Q: The target is ribosome-binding factor A from Fretibacterium: MGTFRMARINKQLQREISFLLAQRIKNDSVKSAIITGVDCSRDLERARVFFTSLVPEEREALLEELQSVKGPLRAMLGQVLRLRHIPSLEFAVDVSTDYGGHIDDILHRLGMDPKLPSDAGTEENYGEEDDDGNDA

The starting minibinder is: SEEELSPEEREALEERIAKVKYRQAFDRFEENPKVDPKQAIAALYNIAANYSDDLDADEAKEMLQAYAKLYQRLEEKRKAAQ

A: All structures and binding effects here are computed, not measured.

Q: Does the binder's Ala43→Tyr variant hold the target more tightly?

A: Seemingly not; its predicted grip loosens. Ala43, in helix 2, grazes the target's Ile34. Tyrosine leaves the binding pose uncertain, perhaps for lack of room.

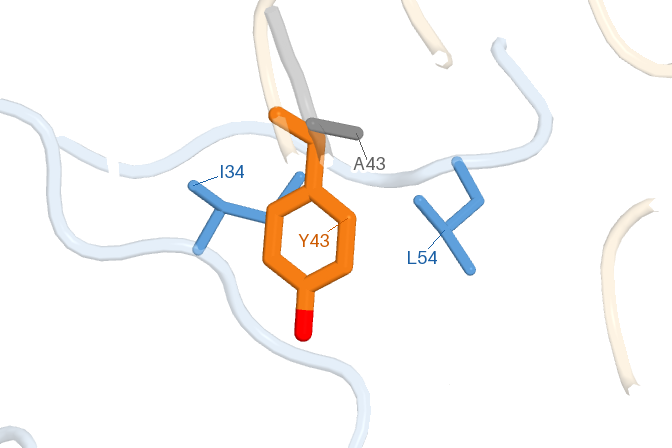
Ala43→Tyr near Ile34 and Leu54, with the old side chain gray, the new one orange and target residues blue. The close-ups each come from a single predicted structure, whose polar contacts are dashed; the text follows the consensus of the predictions, so the two can differ.

Q: Is the effect of Arg10→Leu/Phe29→Leu on affinity positive, negative or null?

A: Negative, as predicted. In helix 1, Arg10 pairs with the target's Glu16 and lies against its Phe19, while Phe29 meets its Leu54. No reliable pose emerges, and either replacement could be responsible.

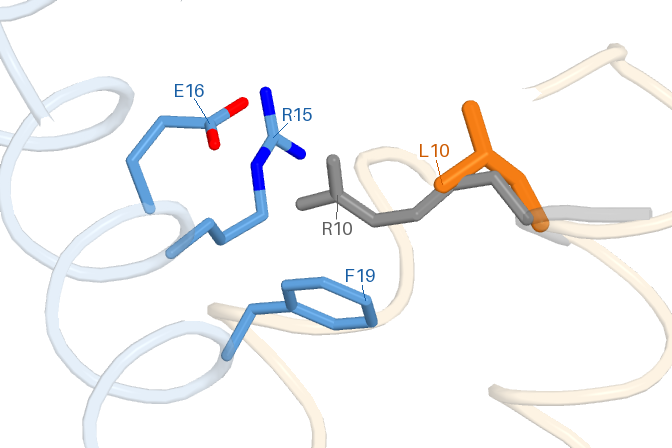
Arg10→Leu, overlaid on the earlier pose, near the target's Arg15, Glu16 and Phe19.

Q: Is Lys61→Met/Gln65→Ala a stronger binder or a weaker one?

A: A stronger one, in the prediction. Neither original helix 3 residue has a steady contact. Met61 now rests against the target's Leu110, and Ala65 brushes Leu110 and Met112, so nonpolar side chains may suit this greasy patch. This becomes the template, the best design so far, on which further replacements are made.

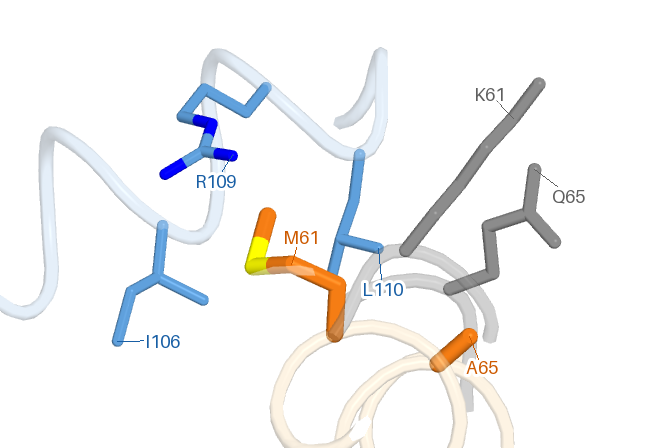
Lys61→Met/Gln65→Ala, with the old binder overlaid on the new pose, near the target's Ile106, Arg109 and Leu110.

Q: Is binding better after Phe29→Gln/Pro37→Ala/Ala65→Val?

A: No, it is predicted to be far worse, with no dependable pose. Phe29 covers the target's Leu54, Pro37 in helix 2 has no steady contact, and Ala65 skims the target's Leu110. Losing the aromatic ring is one possible cause among three.

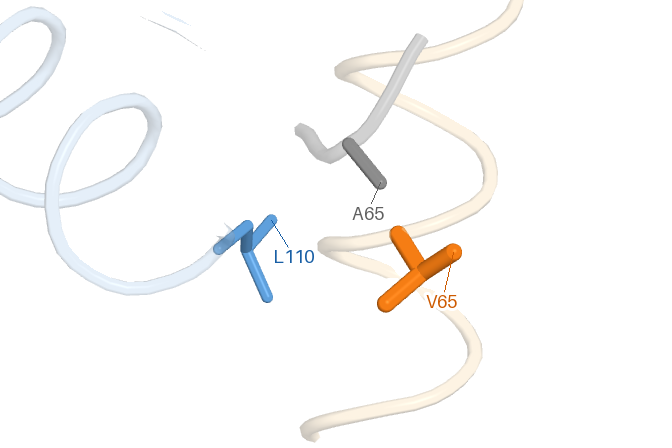
Ala65→Val beside the target's Leu110.

Q: Does Phe29→Ser/Leu64→Met weaken or strengthen the association?

A: It greatly weakens the modelled association, and the pose becomes doubtful. Two hydrophobic contacts are at stake: Phe29 with the target's Leu54, and Leu64, in helix 3, with its Ile106. Small, polar serine seems a poor substitute for a ring, though its effect isn't isolated.

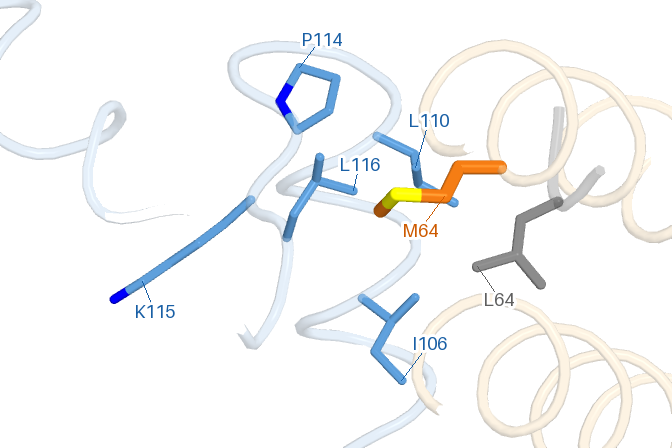
Leu64→Met near the target's Ile106, Leu110 and Leu116.

Q: Is it correct that Ile17→Tyr/Ala43→Ile/Tyr51→Leu outperforms the template?

A: Incorrect; it is predicted to underperform badly, without a credible pose. Ile17 in helix 1 nestles against the target's Phe19, Ala22 and Gln23, and Tyr51 in helix 2 against Ser18 and Ala22. Position 43 is enlarged again, so crowding may contribute.

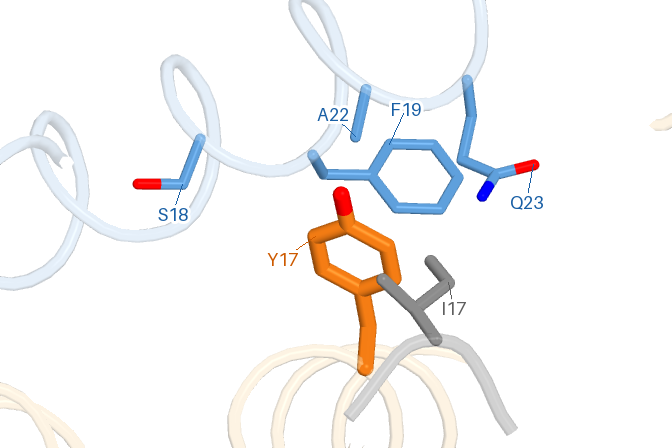
Ile17→Tyr near the target's Ser18, Phe19, Ala22 and Gln23.

Q: Does Arg28→Ser/Leu64→Phe hold on more tightly?

A: Seemingly not; the computed grip loosens sharply and the pose is unresolved. Arg28, in helix 1, lies across the target's Leu54 and Val55, which serine is probably too short to cover. Leu64's contact with the target's Ile106 is also at stake.

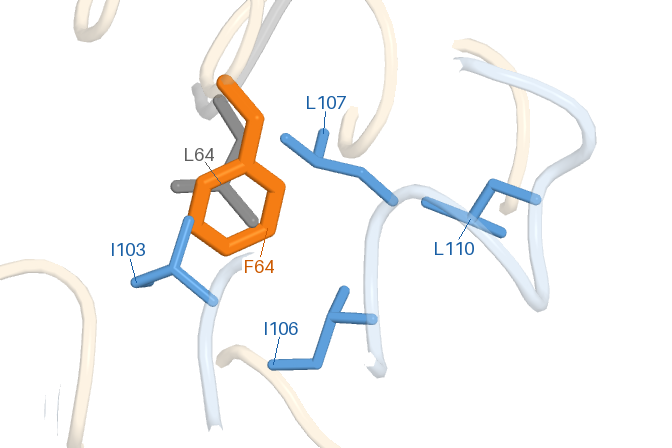
Leu64→Phe near the target's Ile103, Ile106, Leu107 and Leu110.

Q: What effect does Glu2→Pro/Arg28→Tyr/Asn46→Phe have on affinity?

A: A large positive one, by prediction. In helix 2, Asn46 meets only the target's Thr36, whereas Phe46 also reaches Tyr99. Tyr28 keeps the contacts with the target's Leu54 and Val55. In the opening loop, Pro2 makes a backbone hydrogen bond to the target's Arg24, which Glu2 only grazes. Rings on nonpolar surfaces plausibly help, but no replacement earns sole credit. This is the new template.

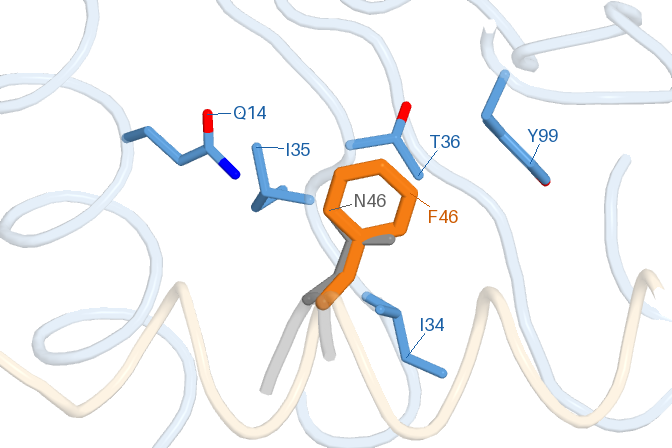
Asn46→Phe near the target's Ile34, Thr36 and Tyr99.

Q: Is Asp53→Ser/Ala68→Met/Tyr71→Ile stronger or weaker than the template?

A: Neither; it is expected to bind about equally, in a shifted pose. Loop residue 53 loses its salt bridge to the target's Arg15. In helix 3, Met68 settles against the target's Leu107, Met112 and Leu116, while Ile71 gives up tyrosine's contacts with Met112 and Pro117. Gains and losses may cancel, and the template stays.

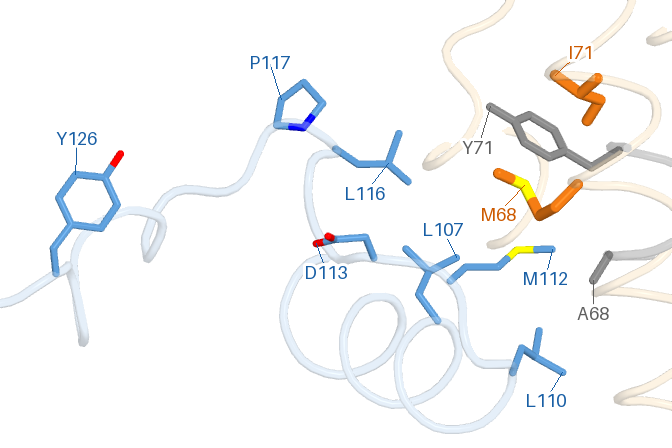
Ala68→Met/Tyr71→Ile near the target's Leu107, Met112, Leu116 and Pro117.

Q: Is binding better after Leu64→Trp?

A: Not better; predicted binding is essentially unchanged. Tryptophan keeps leucine's contacts with the target's Ile106 and Leu110 and adds Ile103. But the pose shifts, and the binder's Ile17 and Lys38 lose contacts, possibly offsetting that gain. Leucine stays.

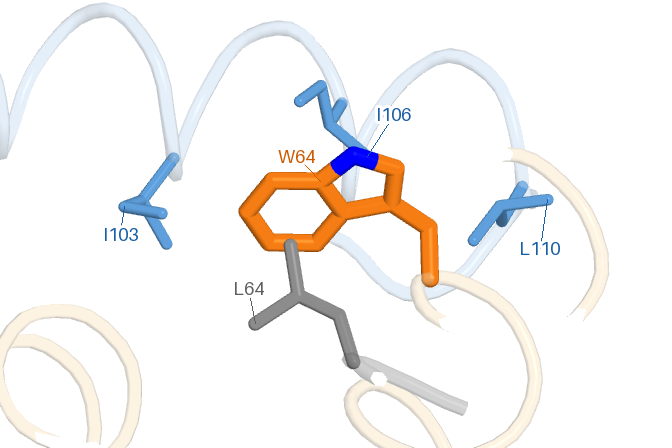
Leu64→Trp beside the target's Ile103, Ile106 and Leu110.

Q: Does Tyr51→Phe/Tyr71→Ile weaken or strengthen the association?

A: It does neither in the model, though the pose moves. Phe51 still meets the target's Ser18 and Ala22, without tyrosine's hydrogen bond to the Ser18 backbone. Ile71 again lets go of the target's Met112 and Pro117. The pair is not kept.

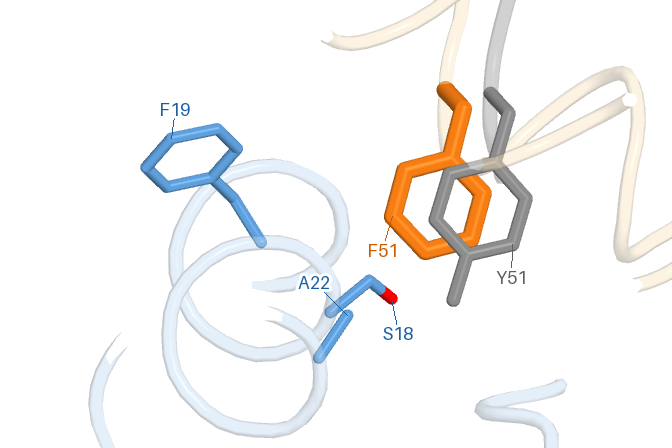
Tyr51→Phe near the target's Ser18, Phe19 and Ala22.

Q: Is it correct that Ser52→Leu outperforms the template?

A: Incorrect; it falls far behind in the prediction, with no trustworthy pose. Ser52, in the loop after helix 2, hydrogen-bonds to the target's Arg15 through its backbone. Leucine has the same backbone atoms, so its bulk may be disturbing the loop.

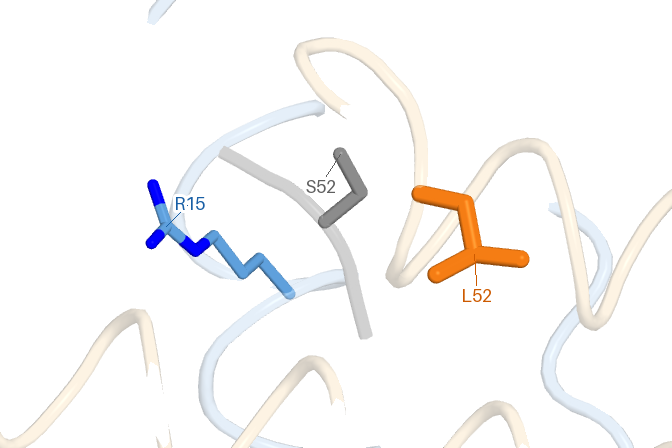
Ser52→Leu beside the target's Arg15.

Q: Does Lys21→Phe tighten the hold?

A: Seemingly not; the modelled hold slackens. Lys21, in helix 1, donates a hydrogen bond to the backbone of the target's Lys31. Phenylalanine cannot, and leans on Ser32 and Ile34 instead, while the binder's Lys38 and Ile41 lose touch with the target's Leu107. The new packing apparently doesn't repay these losses.

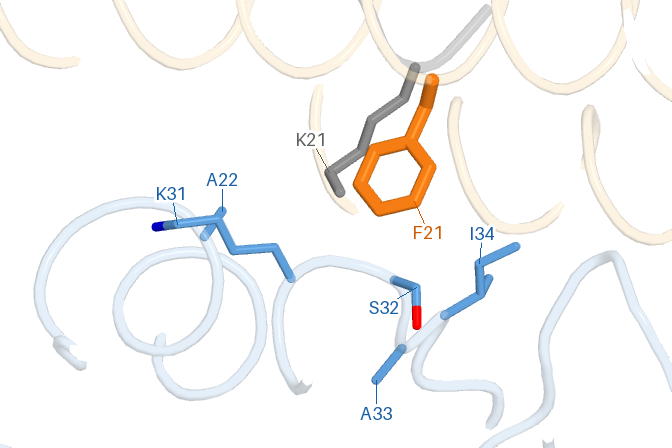
Lys21→Phe near the target's Lys31, Ser32 and Ile34.

Q: Is the effect of Phe46→Asn/Met61→Lys positive, negative or null?

A: Strongly negative, as computed, and the pose is uncertain. Restoring these starting residues removes the ring against the target's Thr36 and Tyr99, and the methionine against its Arg109 and Leu110. At least one of those nonpolar side chains probably matters.

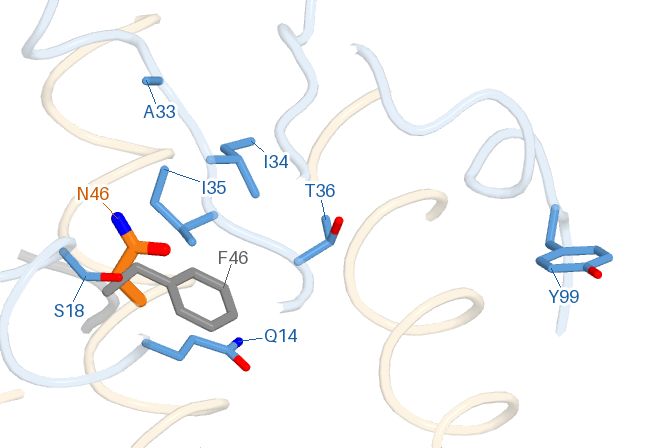
Phe46→Asn near the target's Ile34, Thr36 and Tyr99.

Q: Is Arg10→Leu alone a stronger binder or a weaker one?

A: A much weaker one, by prediction. Leucine still touches the target's Phe19 but forfeits the salt bridge to Glu16, and the binder's Ile17 slips off the target's Ala22. That bridge seems to outweigh any repulsion between Arg10 and the target's nearby Arg15.

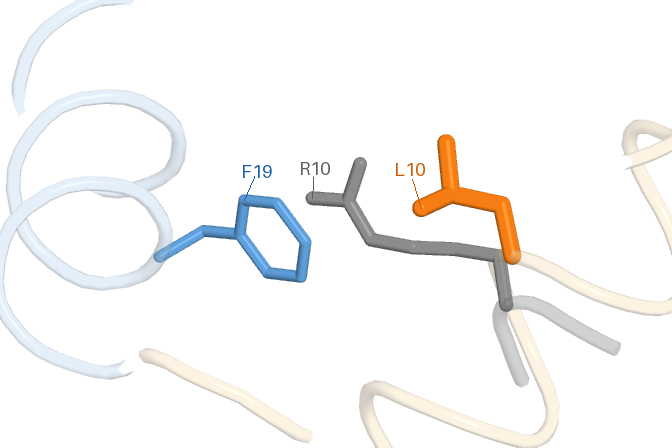
Arg10→Leu, with the old binder overlaid on the new pose, beside the target's Phe19.

Q: Is binding better after Tyr51→Phe alone?

A: Better, yes, in the model. The ring stays against the target's Ser18 and Ala22, so the hydroxyl's hydrogen bond appears dispensable. The binder's Asn50 gains a backbone hydrogen bond to the target's Arg15, and Arg10 no longer crowds that like charge. Comparison with the earlier paired step suggests that Tyr71→Ile cancels this benefit. Phe51 joins the template.

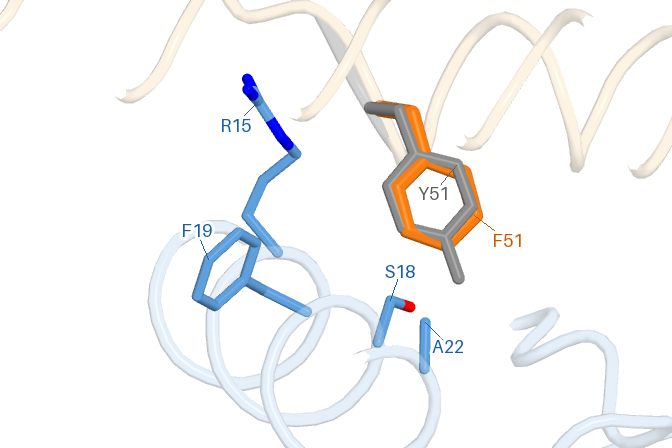
Tyr51→Phe near the target's Arg15, Ser18, Phe19 and Ala22.

Q: Does Glu14→Lys/Tyr28→Trp weaken or strengthen the association?

A: It markedly weakens the predicted association and shifts the pose. Lys14, in helix 1, still touches the target's Phe19 but loses glutamate's salt bridge to Arg15. Trp28 keeps the contacts with the target's Leu54 and Val55. The charge reversal is the likelier cause, though it isn't tested alone.

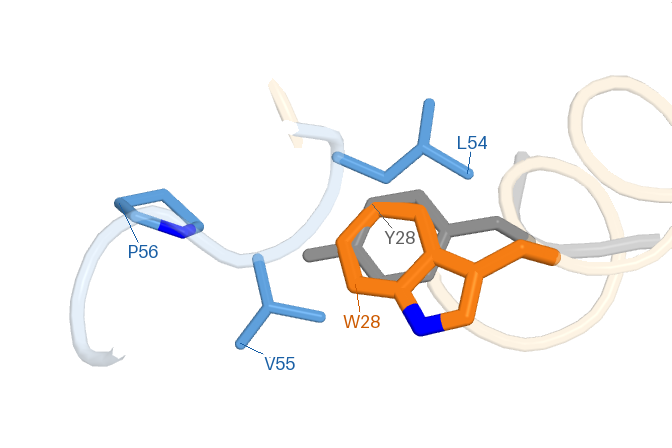
Tyr28→Trp near the target's Leu54, Val55 and Pro56.

Q: Is it correct that Tyr28→Leu/Ala65→Glu outperforms the template?

A: Incorrect; it is expected to underperform. Leu28 still meets the target's Leu54 and Val55, while Glu65 loses alanine's light touch on Leu110. The binder's Lys38 also drops its hydrogen bond to the target's Thr97 backbone. Either the smaller side chain or a charge near the greasy patch could be responsible.

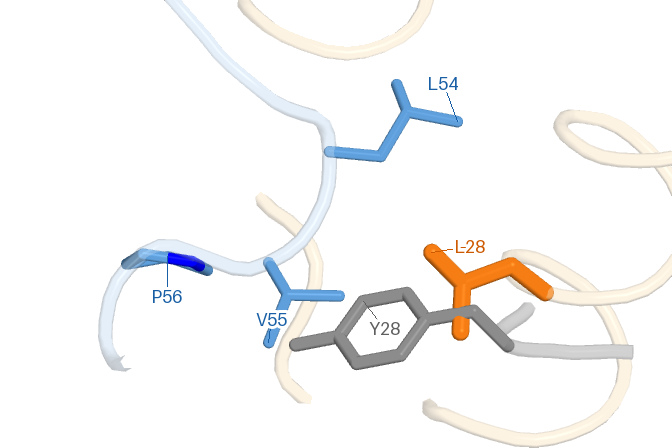
Tyr28→Leu near the target's Leu54, Val55 and Pro56.

Q: Which design is best overall?

A: The one carrying Glu2→Pro/Arg28→Tyr/Asn46→Phe/Tyr51→Phe/Lys61→Met/Gln65→Ala, predicted to bind far better than the start, with a confidently modelled interface: SPEELSPEEREALEERIAKVKYRQAFDYFEENPKVDPKQAIAALYFIAANFSDDLDADEAMEMLAAYAKLYQRLEEKRKAAQ

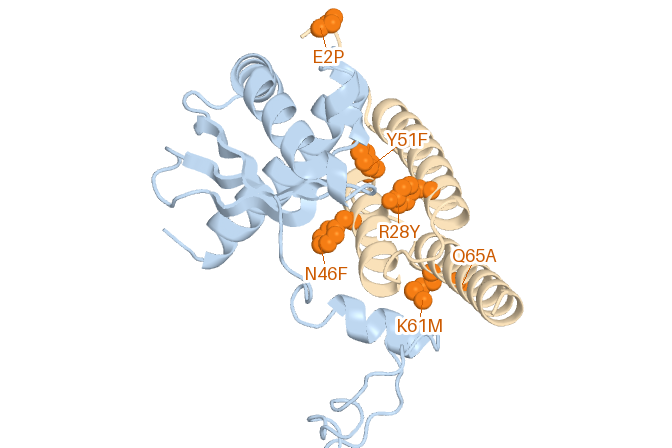
The final complex, with the target pale blue, the binder pale orange and side chains that differ from the start as orange spheres.

Q: What does this target want from a binder?

A: The predictions favor nonpolar cover over several patches. The binder's Leu13, Ile17 and Phe51 surround the target's Phe19 and Ala22. Tyr28 and Phe29 cover its Leu54, Phe46 spans its Thr36 and Tyr99, and Ile41, Tyr45 and Leu64 line the helix bearing its Ile103 and Ile106. Nonpolar residues at binder positions 61 and 65 are favored as a pair, and tyrosine at 71, against the target's Met112.

They also favor matched polar partners: the binder's Arg10 for the target's Glu16, Glu14 and Asp53 for its Arg15, Lys38 for its Asp104, and Lys21 and Asn50 for hydrogen bonds to its backbone.

They disfavor bulk at binder positions 43 and 52, and hydrophobic replacements for Arg10 or Lys21. Replacing Phe29 or reversing the charge at 14 also looks risky, although those changes appear only alongside others.